How does a small protein grip a greasy patch that is ringed with charge? That is the problem posed by this site on bacterial cyclic pyranopterin monophosphate synthase. A helix displays isoleucine, leucine and methionine side chains, with a lysine and an arginine at one end and a loop rich in charged residues at the other. A binder has to cover the nonpolar surface while leaving those charges either paired or in water. All structures here are computed, and every verdict rests on a prediction about the interface, with no affinity measured.

The target sequence is: MADLTHIGPDGRARMVDISAKADTEREAIATGRIRMAPETLARALSRDTKKGDPLAIAELAGIMGAKRTADLIPLCHPLPLTGLKVEITEAPEGGALRVIATARTTGKTGVEMEALTAVSAACLTLYDMLKAIDKSMVIEGIELLEKSGGASGSYRKPASA

The starting design, a minibinder of 74 residues, is: MSARAVMRRFGAGEISPQEAERQLAEVLRSNTGLTADQREEAEDLLKMQRRAIELDLDEELLQRTFRKVLAGLD

Modelled complex:
């Protein structure tokens, strides 16, 4: 049994210092969209389908998905989210619903996977709720828009040309 | 009491998430007059509530979300 992990920086044996990195505030924003036929989009925006408001249900699904990220992504660890928001609106270019998810934590790892998972789960839920009337929907453009905090600094997606 | 009435009370903050889950389960267990659509709705609402409890979602967030869901059912 090797005890080299008990050697301190001065070469003397001691308990291994397992100090974690300092916690920092971390935030990530992700987006995605689901394209659909005009009549499907009108039905979704009317928010009165037989199963209720599909945008509200997809928002909930995104929130639940973010909290389950470690269950889906093998190398992700569970994170205590301190903030989580999923917003679903008509895409500005039309013909789609746009999903934006913002995730926040105080901790040692970033939250971009939680934001991306929230967008993905919301999009899948929109597909599920509307598939009876539109089987040609396309989920696309799932991407990170912004992240901040942590030692590696911030990222913001460049504006599209 | 109907499933929608239970969820209106939850969305209004009148009962806890756990009490809403219990009352939804009671609607399904004790109500022999539900249509197929009403039963499916109650089952869907119960499933969503149970999942939210399992994941320890913030209560105020959950209340707000279900208020939006209910607005779409009316």

The binder meets the target with its third and fourth helices and the loop between them. Its Asp37, Glu40 and Asp44 form salt bridges with target Lys50 and Lys51, while mostly nonpolar side chains lie along the target helix. Each candidate is made from the best design so far, called the parent sequence, and is compared with it.

Can L73I be regarded as beneficial for engagement of the target?

No, it is predicted to be strongly detrimental. Binder Leu73, in helix 4, rests against Gly52 of the target loop, and with isoleucine there the binder can no longer be placed reliably. The two side chains are the same size, so the likely trouble is shape: isoleucine branches next to the backbone, leucine farther out. The parent sequence stays.

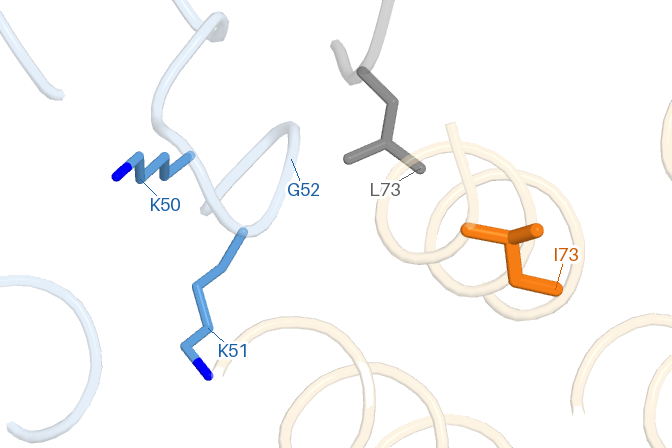
The L73I variant is laid onto the earlier pose, with the old side chain in gray, the new one in orange and target Lys50, Lys51 and Gly52 in blue. Only one of the repeated predictions is pictured each time, with dashes for its possible hydrogen bonds; the description keeps to bonds found in a majority of the models.

If A52L were adopted, would it be worth keeping for binding purposes?

No, predicted binding declines sharply with it. Binder Ala52, in helix 3, only grazes target Met64, and the leucine candidate yields no trustworthy model of the complex. A light contact need not mean spare room, and leucine may simply be too bulky here.

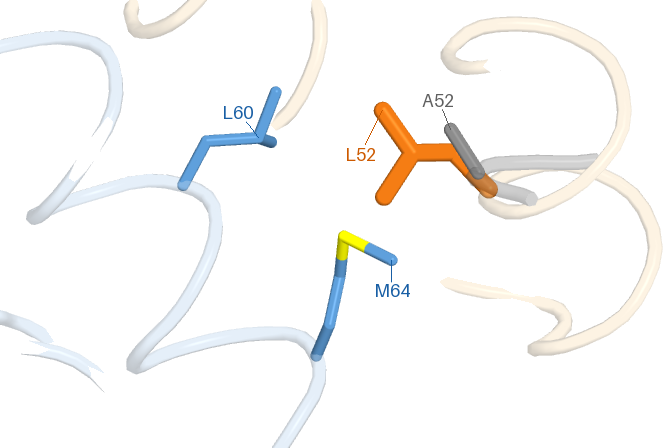
A52L is shown beside target Leu60 and Met64.

Would you expect L57V together with L61Y to help this binder engage the target?

Yes, the pair is predicted to help greatly, and this candidate becomes the parent sequence. In the binder's loop, Val57 keeps leucine's contacts with target Ile63 and Lys67 and adds target Leu60. In helix 4, Tyr61 still lies against target Ile63 and also forms a hydrogen bond to the backbone of target Val86, which a leucine side chain cannot do.

Neighboring residues adjust too. Binder Met48 moves from target Leu60 to target Ile57, binder Leu62 picks up target Leu60, and target Ala56 exchanges binder Val69 for binder Thr65. The whole face may be seating better, though neither mutation can be credited alone.

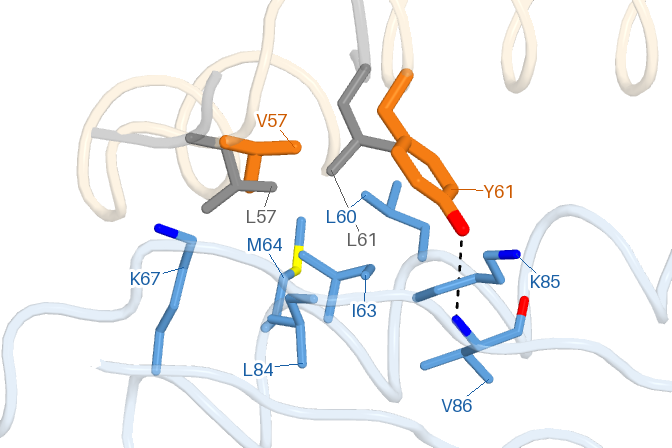
L57V and L61Y are shown among target Leu60, Ile63, Met64, Lys67 and Val86.

Should the L62N candidate be considered a downgrade from the parent sequence?

Yes, it is predicted to be a severe downgrade, and it is dropped. Binder Leu62, in helix 4, lies against target Leu60, whereas with asparagine no dependable binding arrangement emerges. An amide needs hydrogen-bond partners, so it is probably a poor companion for the target's hydrocarbon side chain.

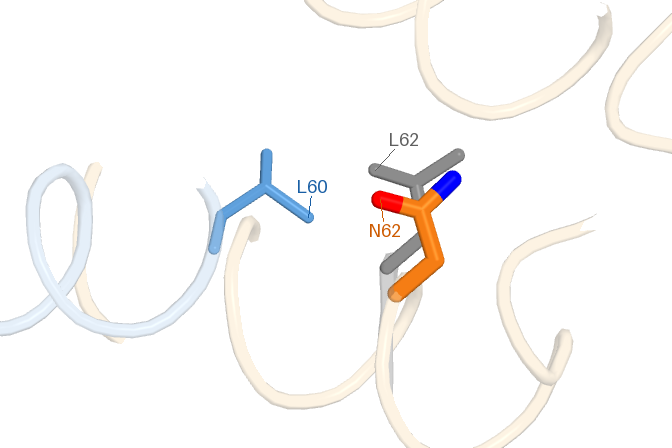
L62N is shown next to target Leu60.

Can M48R combined with Y61R be regarded as beneficial?

No, the combination is computed to be highly detrimental. In the parent sequence, binder Met48 touches target Ile57, and binder Tyr61 covers target Ile63 while bonding to the backbone of target Val86. With both arginines, the binder's position becomes uncertain. Putting positive charge against a nonpolar patch with basic borders is a plausible cause, but either mutation could be responsible. Neither is kept.

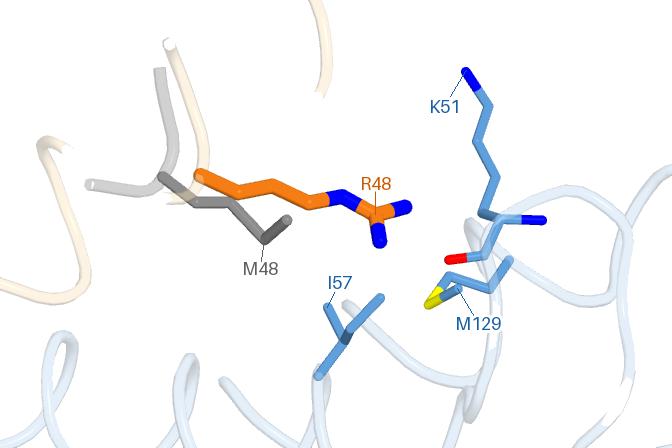
M48R is shown with the variant laid onto the earlier pose, near target Lys51, Ile57 and Met129.

If L45M and L73M were adopted, would they be worth keeping?

No, modelled binding declines with them. Binder position 45, in helix 3, has no steady contact with the target as either residue. Binder Leu73 touches target Lys51 and Gly52, while Met73 retains only the lysine. Binder Met48 also loses target Ile57, and binder Val57 loses target Leu60. Flexible methionine may fit the target loop less snugly, although an indirect effect of L45M cannot be excluded.

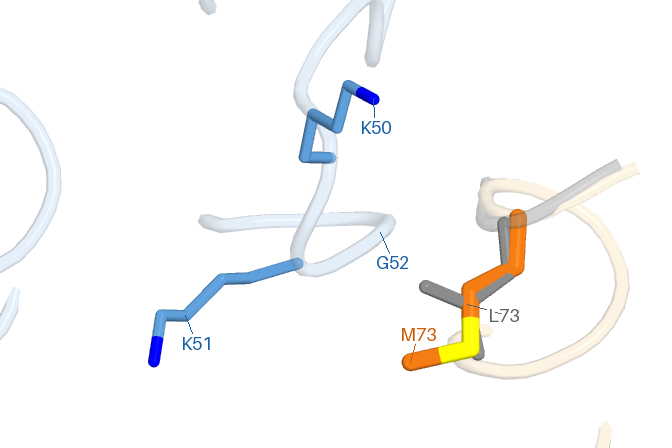
L73M is shown with target Lys50, Lys51 and Gly52.

Would you expect A52V with L73Q to help engagement?

No, they should hinder it badly, according to the prediction, so the parent sequence stands. Binder Ala52 brushes target Met64 and binder Leu73 sits on target Lys51 and Gly52, but the candidate has no credible docked structure to compare. Extra bulk at the first position or a polar amide at the second could explain this, and the pair does not separate the two.

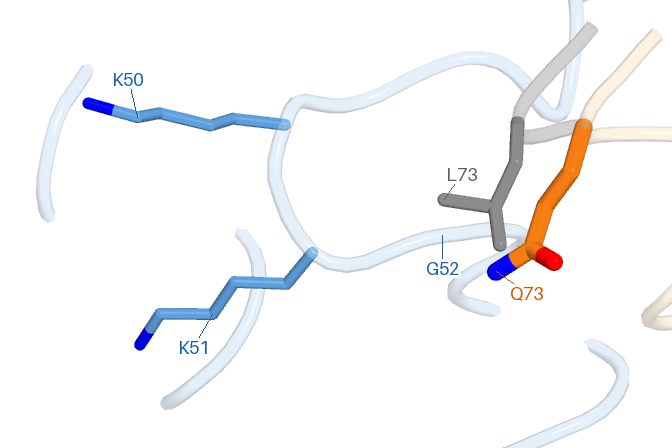
L73Q is shown near target Lys50, Lys51 and Gly52.

Is the candidate carrying K68R and V69A a downgrade from the parent sequence?

Yes, it is a predicted downgrade, and it is set aside. Both mutations lie in helix 4. Binder Lys68 touches target Ala56 and sits near the like charge of target Arg47, while Arg68 keeps the alanine contact and forms a salt bridge with target Glu59. Binder Ala69 still touches target Ile57, as valine does, and adds a backbone-to-backbone hydrogen bond with target Asp53. These contacts look favorable and do not explain the decline. One possibility is that alanine buries too little nonpolar surface for the polar gains to compensate.

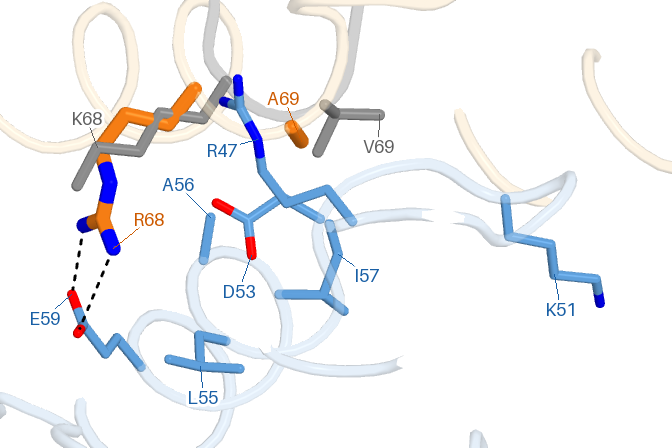
K68R and V69A are shown with target Arg47, Asp53, Ala56, Ile57 and Glu59.

Can L55Y together with L62W be counted as beneficial for engagement?

No, they are predicted to be very detrimental, and neither is carried forward. Binder Leu55, in helix 3, nestles among target Met64, Lys67 and Arg68, with its backbone hydrogen-bonded to that lysine, and binder Leu62 meets target Leu60. With aromatic rings at both positions, no convincing complex is found. One or both rings may be too large for the space that leucine fills.

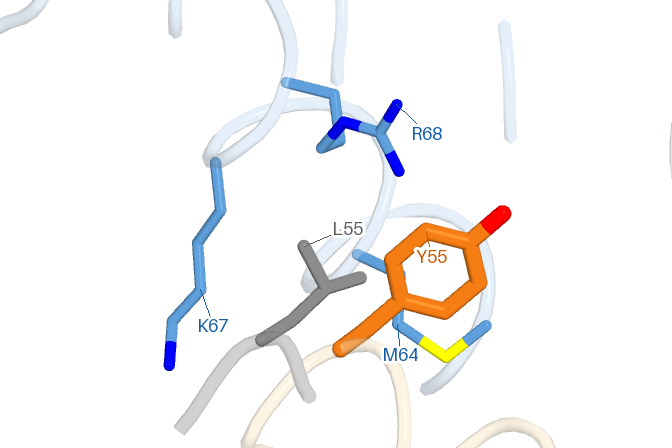
L55Y is shown against target Met64, Lys67 and Arg68.

If G72Y were adopted, would it be worth keeping for binding?

No, expected binding falls steeply. Binder Gly72, in helix 4, skims the target loop at Arg47, Asp48, Thr49, Gly52 and Asp53. Tyrosine leaves the binder without a well-defined placement. The loop probably passes so close that a large ring has nowhere to go.

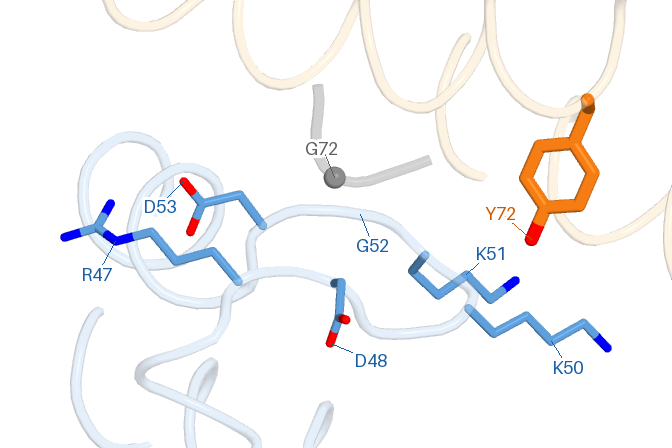
The G72Y variant is laid onto the earlier pose beside target Arg47, Asp48, Lys50, Lys51, Gly52 and Asp53.

Would you expect V69I to help this binder engage the target?

Yes, it is predicted to help, and it joins L57V and L61Y in the parent sequence. Binder Ile69 leans on target Ile57 just as valine does, and its extra carbon may fill that nonpolar contact more completely. The hydrogen bond from binder Tyr61 to target Val86 disappears even as the design improves, which suggests that this bond is dispensable.

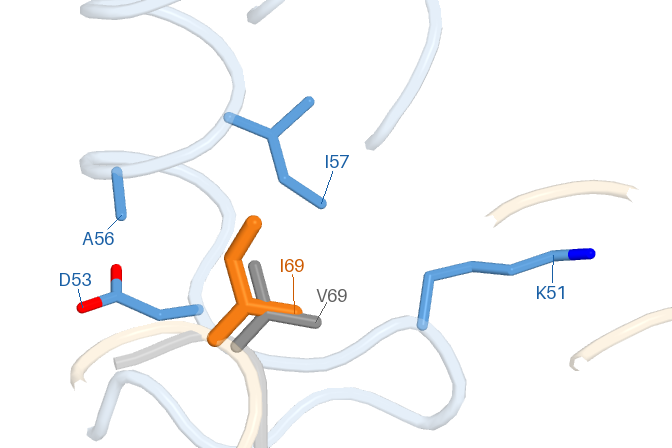
V69I is shown with target Lys51, Asp53, Ala56 and Ile57.

Should the M48V candidate be considered a downgrade?

Yes, the prediction is a large downgrade, and methionine stays. Binder Met48 reaches from helix 3 to target Ile57, whereas valine loses that contact and only brushes target Leu60 and Met64. Valine is nonpolar too, but it appears too short to span the gap.

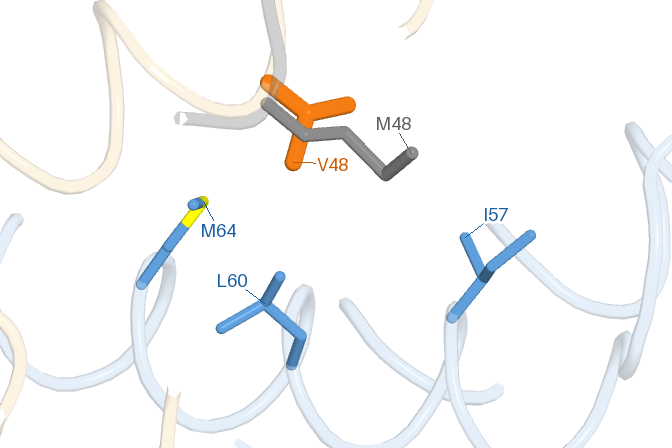
M48V is shown near target Ile57, Leu60 and Met64.

Can G72A be regarded as beneficial for engagement of the target?

No, it is modelled as strongly detrimental, so glycine remains. Binder Gly72 lies lightly along the target loop, but Ala72 has no lasting target contact, and the whole binder shifts. Binder Ala52 now meets target Leu60 and Met64, and binder Tyr61 regains its bond to target Val86. However, binder Asp37, Glu40 and Asp44 lose their salt bridges with target Lys50 and Lys51. Even a methyl group seems enough to push the binder off the loop.

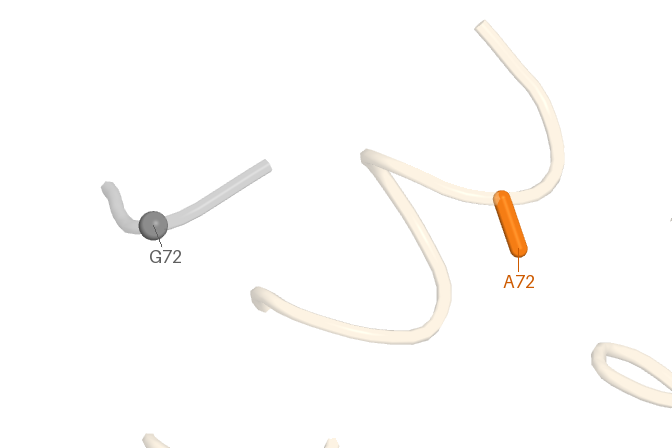
G72A is shown with the old binder laid onto the new pose, with no target residue close enough to be drawn.

If A52V were adopted by itself, would it be worth keeping?

No, computed binding declines greatly with it. Binder Ala52 has only a glancing contact with target Met64, while Val52 presses on target Leu60. Binder Phe66 also gains that leucine, but binder Leu62 and Thr65 lose it, and binder Met48 loses target Ile57. The added bulk apparently makes its own contact at the expense of the surrounding fit, in keeping with the result for leucine here.

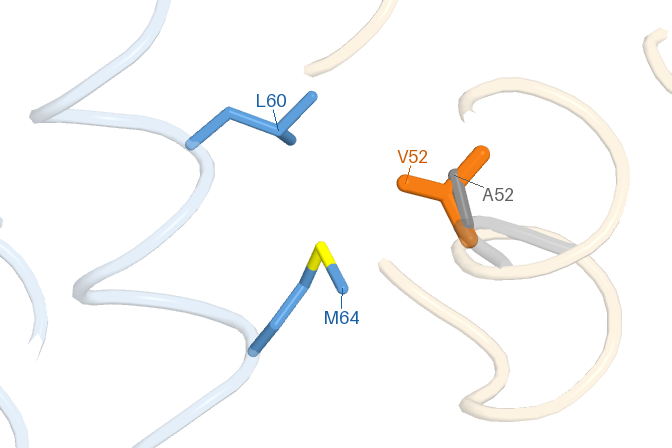
A52V is shown beside target Leu60 and Met64.

Would you expect L55I to help the binder engage its target?

No, it is expected to hinder engagement, and leucine is retained. Binder Ile55 still contacts target Met64, Lys67 and Arg68, but the hydrogen bond from its backbone to that lysine is gone. Branching close to the main chain may disturb the local geometry at this end of helix 3.

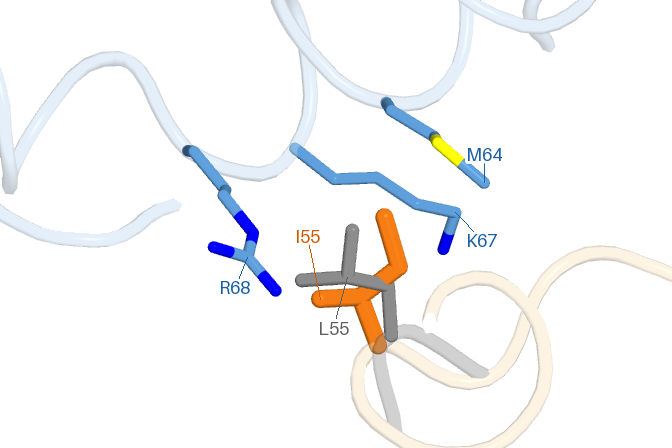
L55I is shown among target Met64, Lys67 and Arg68.

Does the M48I candidate count as a downgrade from the parent sequence?

Yes, it is a computed downgrade, and it is not kept. Like valine, binder Ile48 gives up methionine's contact with target Ile57 and only grazes target Leu60 and Met64. The penalty is milder than with valine, but both results suggest that this position benefits from a long, unbranched side chain.

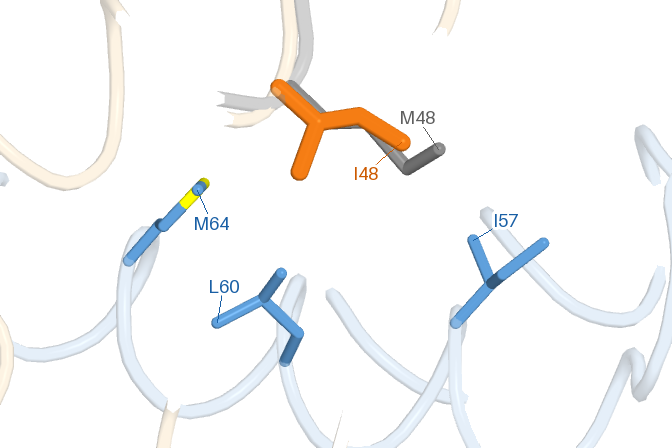
M48I is shown with target Ile57, Leu60 and Met64.

Can V57I be regarded as beneficial for engagement of the target?

Yes, it is predicted to be beneficial, and it is carried forward. In the current parent sequence, binder Val57 rests only on target Ile63. Isoleucine extends from the binder's loop to target Met64 and Lys67 as well. This broader coverage plausibly outweighs the contact lost between binder Leu62 and target Leu60.

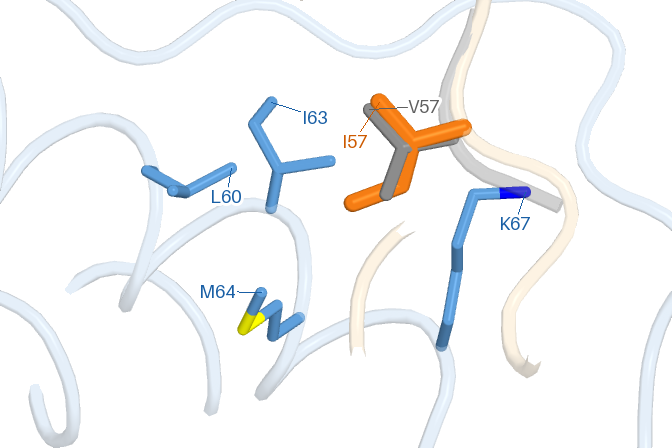
V57I is shown against target Leu60, Ile63, Met64 and Lys67.

Which design comes out best overall?

It is the one that differs from the start by L57I, L61Y and V69I. It ranks far above the starting design, and its interface is predicted with confidence.

Its sequence is: MSARAVMRRFGAGEISPQEAERQLAEVLRSNTGLTADQREEAEDLLKMQRRAIELDIDEEYLQRTFRKILAGLD

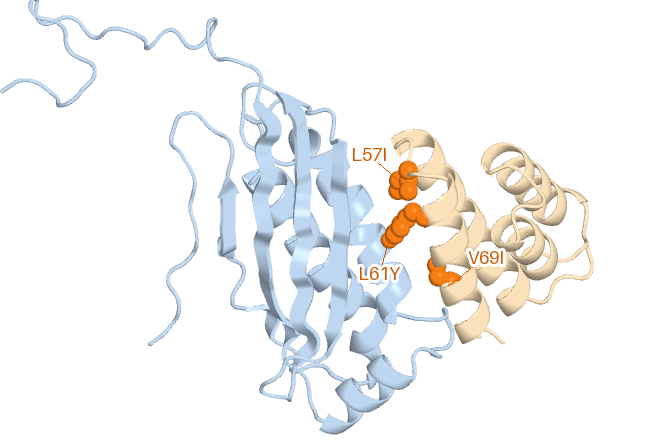
The final complex is shown with the target in pale blue, the binder in pale orange and the side chains changed by L57I, L61Y and V69I as orange spheres.

What, then, does this target want from a binder?

The predictions favor a closely fitted, largely nonpolar face along the target helix. On the binder, that means a long, flexible Met48 reaching target Ile57 and Leu60, and Leu55 set among target Met64, Lys67 and Arg68. Isoleucine is preferred to valine at binder position 57, over target Ile63, Met64 and Lys67, and at binder position 69, against target Ile57. Binder Tyr61 covers target Ile63, though its benefit is seen only alongside another mutation. Binder Arg51, Thr65 and Lys68 complete the packing.

At the edges, the favored design pairs acids with the target's bases: binder Asp37 with target Lys50, binder Glu40 and Asp44 with target Lys51, and binder Glu54 with target Arg68. Near the target loop, the predictions favor glycine at binder position 72 and leucine at 73.

They disfavor enlarging binder Ala52 or Gly72, and placing side chains that branch next to the backbone at binder positions 48, 55 or 73. A polar amide at binder position 62 also fares badly, as do the paired arginines at 48 and 61 and the paired aromatic rings at 55 and 62. Added bulk or a new contact appears to help only where the rest of the interface can accommodate it.